# Substitutions in a nanobody directed at a Fis family transcriptional regulator

The surface that this nanobody covers on its target, a Fis family transcriptional regulator from Gammaproteobacteria, comprises one face of a helix, a neighbouring strand and a stretch near the C-terminus. It mixes tryptophan and aliphatic side chains with charged groups and exposed backbone. The structures described here, like every gain, loss or neutral effect, are computational estimates rather than measurements.

Target sequence: MKKTDKKHEKAIITALTKVCDQAMETFEGFQWLTHQVDFNDISRSIKVTCVFETRAQVSHFIGSPTGGEKRKEMSRLIQSELKPLGIQLQDSFKQIKFDSEEACLEEHQGKWNHRLGNL

Starting nanobody: DVQLVESGGGLVQPGGSLRLSCAASGFTLNDYFNGWFRQAPGKEREFIGAIYAGSTNTFYAVSEKGRFTISRDNSKNTLYLQMNSLRPEDTAVYYCAAGNVTMRDEEKFPYWGQGTLVTVSS

This is the structural model for those sequences.
């Protein structure tokens, strides 16, 4: 990883930590989030996965009319924190995902590297 | 040189408490995601909990919620794990880890301490 990539990744982590701080206060069941990125094309490749405790919390967050607005709010927050870094998501619907610890435990024995895979 | 050194392990009776320390040198813990892991004999290393970079927000593995508390003292560049109500099954080598990640998976942490042994036995 190049020296400039390390600086870019640190900036991404700082931005996404601000998202975590706000999400912990705003969204029931939110636990943590992570990102994957190819530094050869950051805006096109970056994927942010938001992790909740349970499948039901994710289903509510994504699938209800009220939850749909919460999903858009989280997406806007992520994009607003990434924008100052020059990162504009190409397809936020595909690049921002929602998942749960419960699903990872049941489907991948709690192994997040296996569940998330490579970009 | 980047280094993490755990301390505070030892022998403790069931029901007892211990506070583990993880002192960092060569970098600032607060700039990184910091985690605690443990490995019992014959088992895989398991996640205990973590504290976010630049934040006081923490999260814990479901099985450990309520007994263990993670904190960080930025003035001492030291991460802590307070363990209460200890049980024999808590016997393990405890590790601290740090990295430029927002993920609990041990494979994503580039920096690890050497570990400190906690034995819970009557």

Residues are numbered sequentially along each chain, without an antibody numbering scheme. Each step modifies the current lead, the best design so far, and is judged against it.

## Step 1: Y52→F/E107→D

Against the target, Y52→F/E107→D makes for a better predicted binder, which becomes the current lead. In CDR2, phenylalanine keeps the tyrosine's packing against target C20, M24 and W32 but gives up its hydrogen bond to the Q31 backbone. In CDR3, the shorter D107 still hydrogen-bonds to target N113. The hydroxyl thus seems dispensable, although neither substitution can be credited alone.

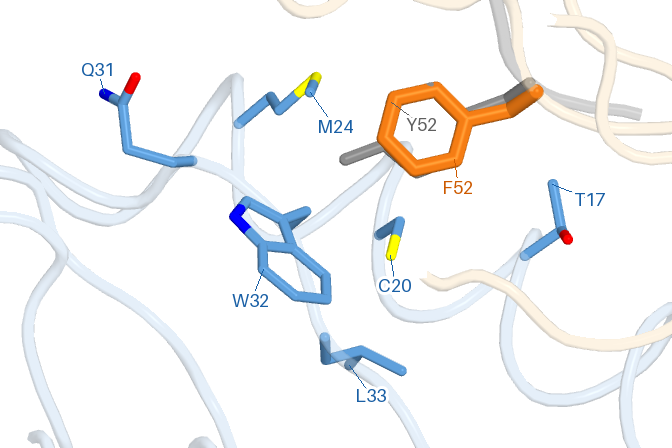
Y52→F beside target C20, M24, Q31 and W32, with the old side chain gray, the new one orange and target residues blue. Each close-up shows one of several predicted models, with close polar atoms joined by dashes; a bond that most other predictions lack is treated as absent in the text.

## Step 2: F52→Y/T102→N

With F52→Y/T102→N in place, the binder is predicted to underperform the current lead, and the pair is dropped. Tyrosine regains the bond to target Q31 and trades M24 for T17. Binder N102 keeps the threonine's backbone hydrogen bond to target T34, while binder M103 loses target W112. Reduced hydrophobic packing may explain the decline, with either substitution responsible.

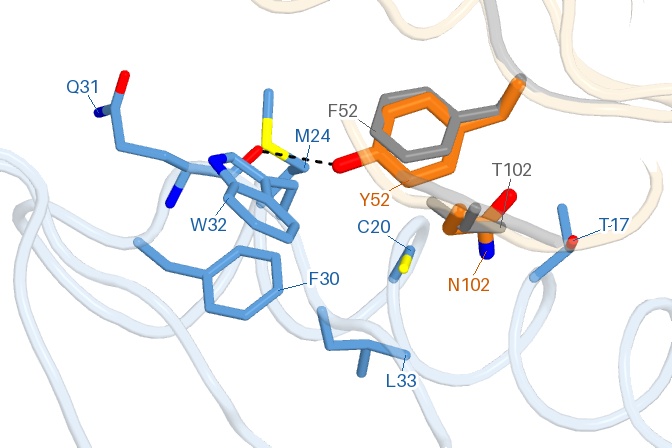
F52→Y/T102→N near target T17, C20, M24, Q31 and W32.

## Step 3: T102→R

In the T102→R mutant, computed target binding is greatly diminished, so threonine stays. Its backbone hydrogen-bonds to target T34, whereas the arginine variant cannot be placed reliably on the target. A long, charged side chain plausibly lacks room where CDR3 runs so close to the strand.

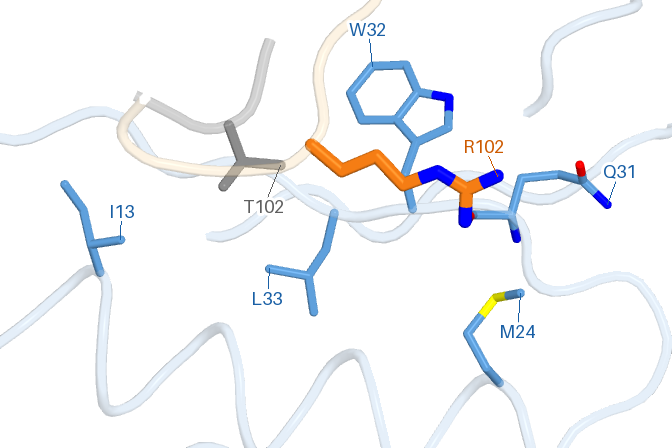
T102→R with target I13, W32 and L33.

## Step 4: D31→W/D105→H

Judged against the current lead, the D31→W/D105→H variant's modelled hold is far looser, and it is set aside. In the lead, D31 of CDR1 only grazes target K10, but D105 of CDR3 lies against target K111, W112 and N113, hydrogen-bonding to the backbone of the last two. The variant has no dependable binding geometry. Position 105 has more to lose, though the bulky tryptophan may also contribute.

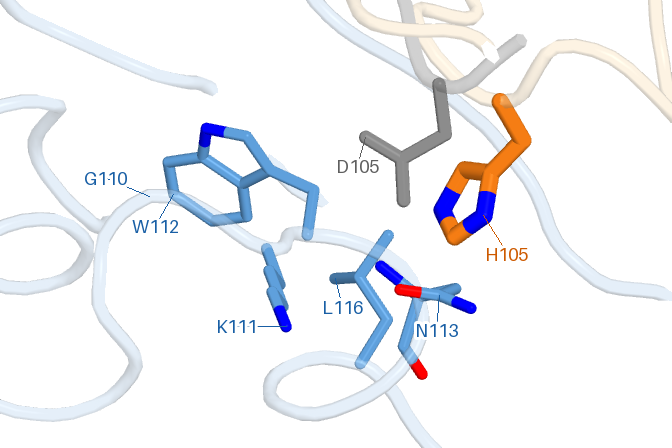
D105→H beside target K111, W112 and N113.

## Step 5: D105→F

Incorporating D105→F is expected to reduce affinity sharply, and the aspartate is retained. This single change is enough to leave the complex without a well-defined arrangement. Phenylalanine's side chain cannot hydrogen-bond to the backbone of target W112 and N113, which suggests that this site prefers a compact polar group to a ring.

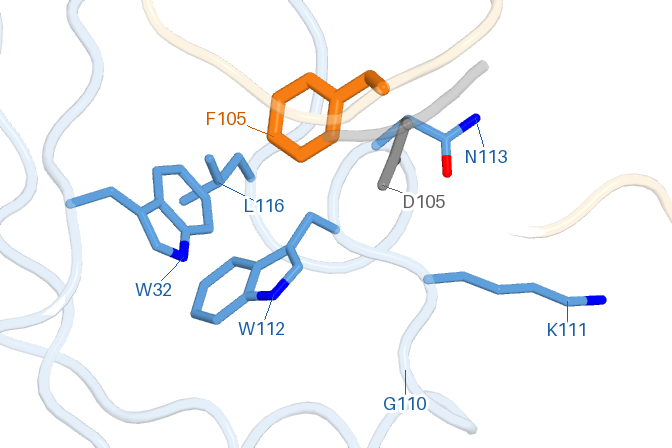
D105→F among target W32, K111, W112 and N113.

## Step 6: S55→H/M103→R

S55→H/M103→R likely gives a far poorer binder than the current lead, and neither is kept. Binder S55 hydrogen-bonds to target D21, and binder M103 rests against target W32 and W112; the variant yields no trustworthy model of the complex. Histidine may crowd the helix, or arginine may bring charge into a nonpolar contact, but the two effects cannot be separated.

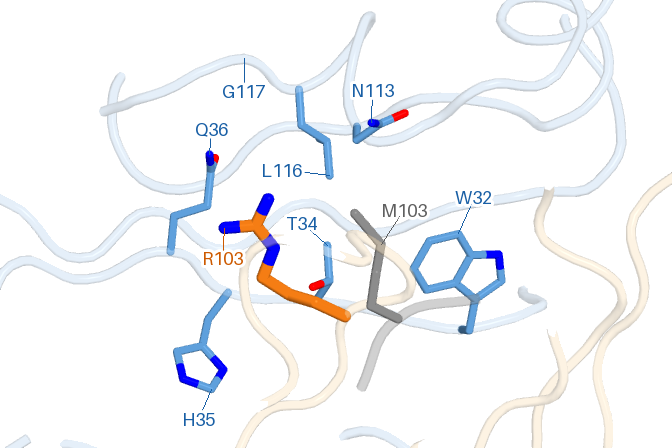
M103→R near target W32, T34, N113 and L116.

## Step 7: D31→S/N57→Y

D31→S/N57→Y makes for a worse predicted binder, leaving the lead unchanged. Binder S31 loses a marginal contact with target K10. In CDR2, Y57 still meets target M24 but exchanges the asparagine's hydrogen bond to D21 for packing and a backbone bond at Q31. Elsewhere, binder F52 shifts from target M24 to T17, and binder M103 and R104 lose packing against target W112 and E101, respectively. These scattered losses may outweigh the new contacts.

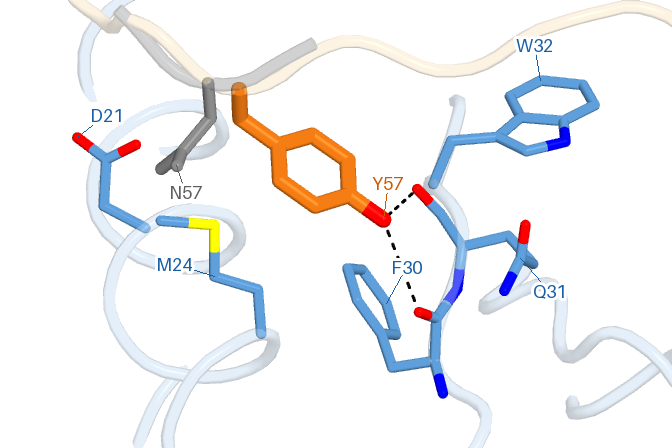
N57→Y with target D21, M24 and Q31.

## Step 8: F59→G

With F59→G in place, the binder falls far short of the current lead in predicted binding, so F59 remains. This CDR2 ring lies against target Q31 and W32, and without it no convincing bound structure emerges. Glycine removes that packing surface and may also make the binder's backbone too flexible.

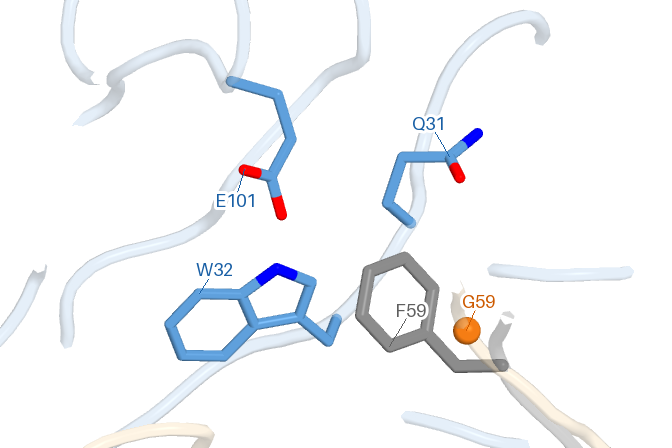
F59→G beside target Q31, W32 and E101.

## Step 9: F59→Y/D105→S

For the F59→Y/D105→S mutant, computed binding is strongly diminished, and the lead stands. The original residues engage target Q31 and W32 and the K111–N113 segment, respectively, while the variant's placement is uncertain. Although both changes look mild, the added hydroxyl may fit poorly, or serine may fail to replace the carboxylate's hydrogen bonds.

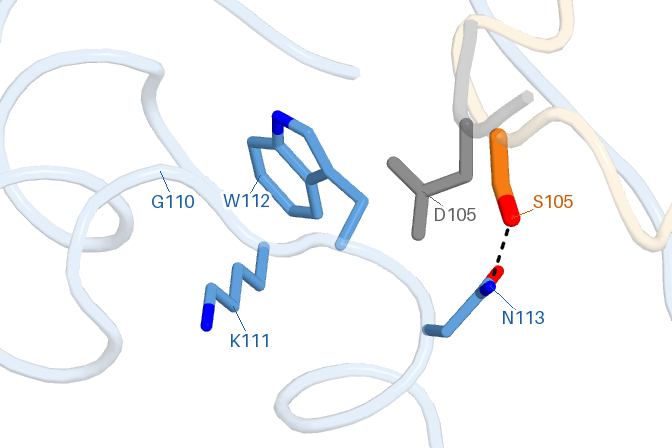
D105→S with target G110, K111, W112 and N113.

## Step 10: P110→E

The P110→E variant's modelled hold on the target is far firmer, making it the current lead. Neither proline nor glutamate at this CDR3 position maintains contact with the target, so the contacts do not explain the gain. One possibility is that releasing the proline's backbone constraint lets the loop settle more favorably.

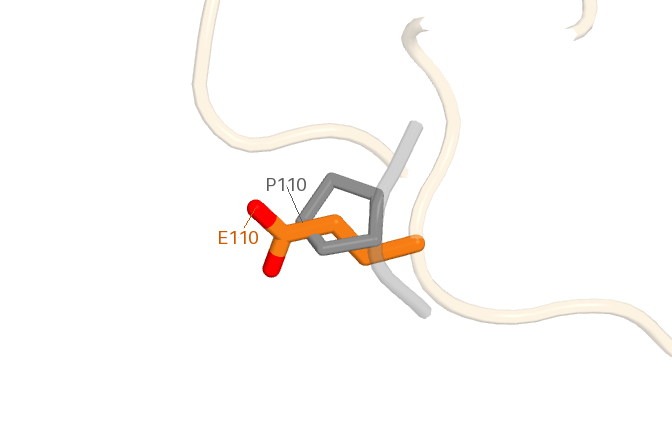
P110→E, with no target residue close enough to be drawn.

## Step 11: M103→S

Incorporating M103→S is expected to lower affinity greatly, and the variant is not adopted. Methionine packs against target W32, T34 and W112, whereas serine merely brushes the first two. Binder N100 picks up target K10, but binder D105 loses target K111 and its bond to the W112 backbone, and binder D107 loses its bond to target N113. In this sequence background, the smaller residue appears to unsettle the adjoining part of CDR3.

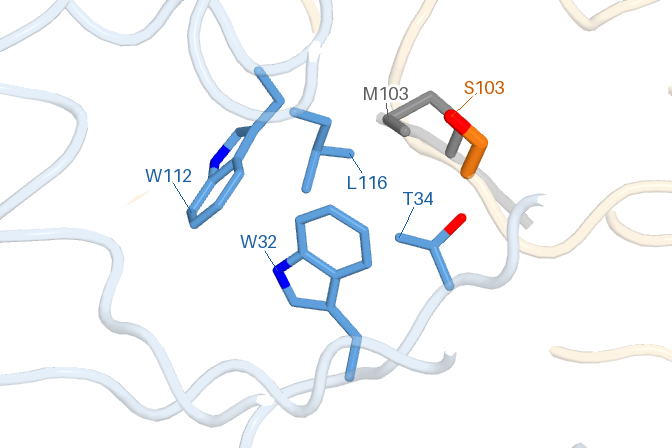
M103→S near target W32, T34, W112 and L116.

## Step 12: V101→S/M103→S

V101→S/M103→S is predicted to give a better binder than the current lead, and both are carried forward. Binder V101 lightly touches target E9 and I13, and S101 only I13; S103 keeps just target W32 from the methionine's contacts. Binder N100 gains packing against target I13, and binder T102 against L16 and T17, while losing its backbone bond to T34. Binder R104 and D105 give up packing on target E101 and K111, respectively.

Because M103→S alone fares so badly, V101→S accounts for the reversal, perhaps by letting CDR3 lean toward the helix. Whether it would help alongside methionine is untested.

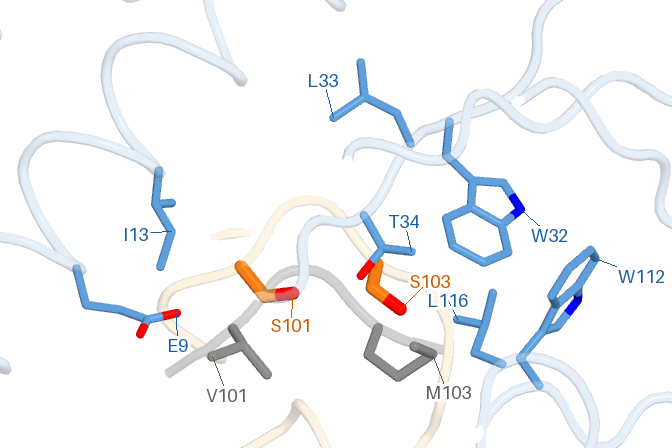
V101→S/M103→S with target E9, I13, W32, T34 and W112.

## Step 13: F52→S/F59→S

Against the target, F52→S/F59→S makes for a far worse predicted binder, and both rings stay. Together they cover target C20, M24, Q31 and W32, whereas the double serine variant finds no clear binding orientation. Small polar side chains presumably cannot cover this largely hydrophobic patch.

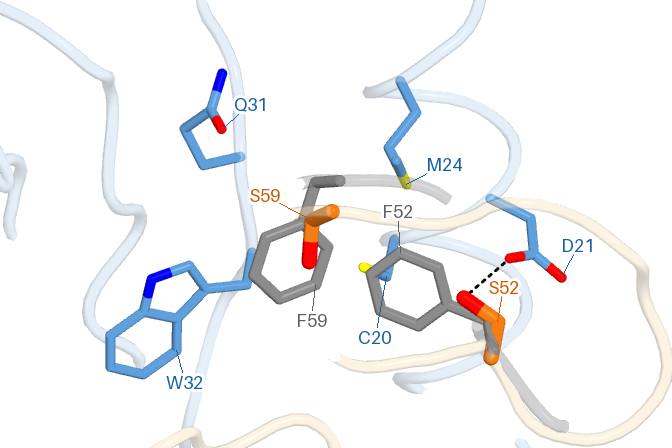
F52→S/F59→S beside target C20, M24, Q31 and W32.

## Step 14: F52→L/D105→G

With F52→L/D105→G in place, the binder is computed to underperform the current lead, which is retained. Leucine keeps target C20 but trades M24 and W32 for T17 and D21, and glycine abandons target W112. Binder N57 and F59 gain contacts with target E25 and M24, respectively, yet binder T102 loses target L16 and C20, and binder D107 loses N113. Reduced contact with both target tryptophans is a plausible cause.

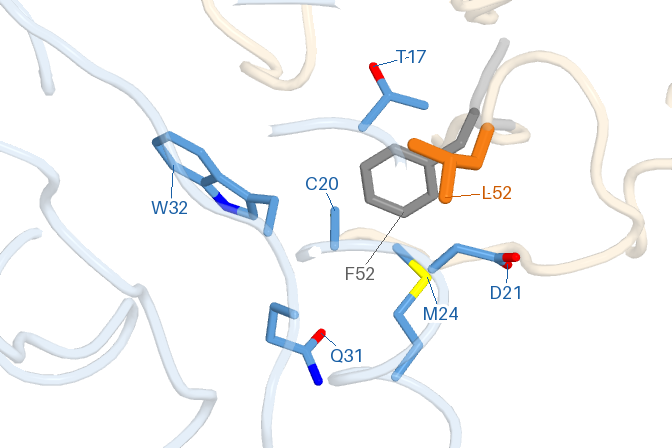
F52→L among target T17, C20, D21, M24 and W32.

## Step 15: N57→R

In the N57→R mutant, predicted binding is roughly preserved, and the lead keeps asparagine. Arginine maintains contact with target D21 and M24, now bonding to the D21 backbone and forming salt bridges with D21 and E25. However, binder S55 loses its hydrogen bond to target D21. That loss, with the cost of desolvating and ordering arginine, may cancel the benefit.

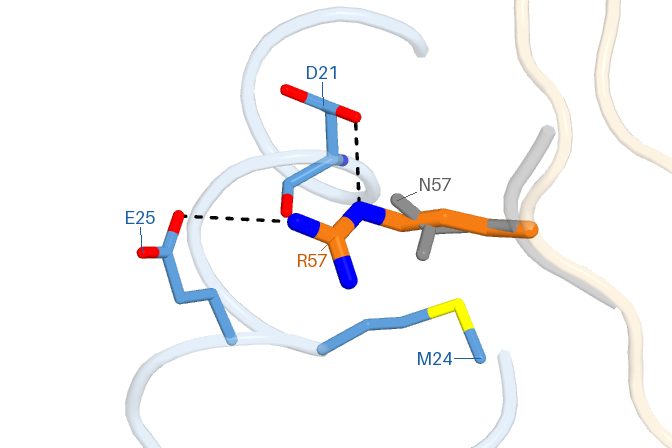
N57→R with target D21, M24 and E25.

## The final design and what the target favors

The best design overall comes from step 12. It carries Y52→F/V101→S/M103→S/E107→D/P110→E and is predicted to bind far better than the starting nanobody, through a confidently modelled interface.

Final nanobody: DVQLVESGGGLVQPGGSLRLSCAASGFTLNDYFNGWFRQAPGKEREFIGAIFAGSTNTFYAVSEKGRFTISRDNSKNTLYLQMNSLRPEDTAVYYCAAGNSTSRDEDKFEYWGQGTLVTVSS

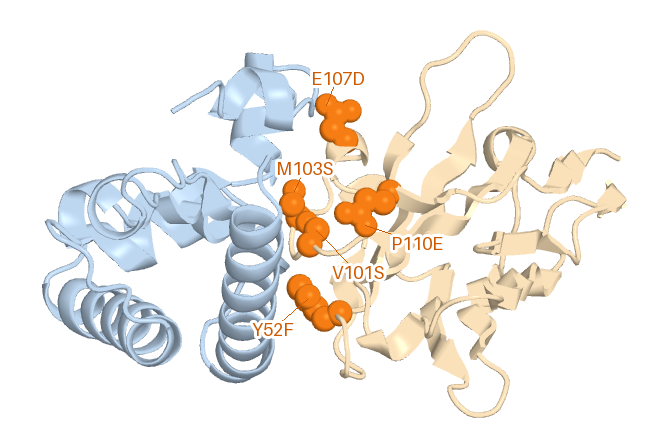
The final complex, with the target pale blue, the binder pale orange and side chains that differ from the start as orange spheres.

In CDR2, the predictions favor aromatic cover for target C20, M24, Q31 and W32, supplied by F52 and F59, although only position 59 is tested alone. Beside them, the compact polar S55 and N57 hydrogen-bond to target D21; arginine is tolerated at 57 without a clear gain.

In CDR3, they favor a small residue at 102, where threonine fits against target L16, T17, C20 and L33, and aspartate at 105, next to target W112. Binder R104 lies on target W32 and pairs with E101, binder D107 bonds to target N113, and framework E44 pairs with target K111, though none of these three is probed individually. Residues with little direct contact also matter: glutamate is strongly preferred to proline at binder position 110, and serine at 103 is favored only when accompanied by serine at 101.

The predictions argue against stripping the CDR2 rings, placing arginine at 102 or a ring at 105, and assuming that extra salt bridges will strengthen binding.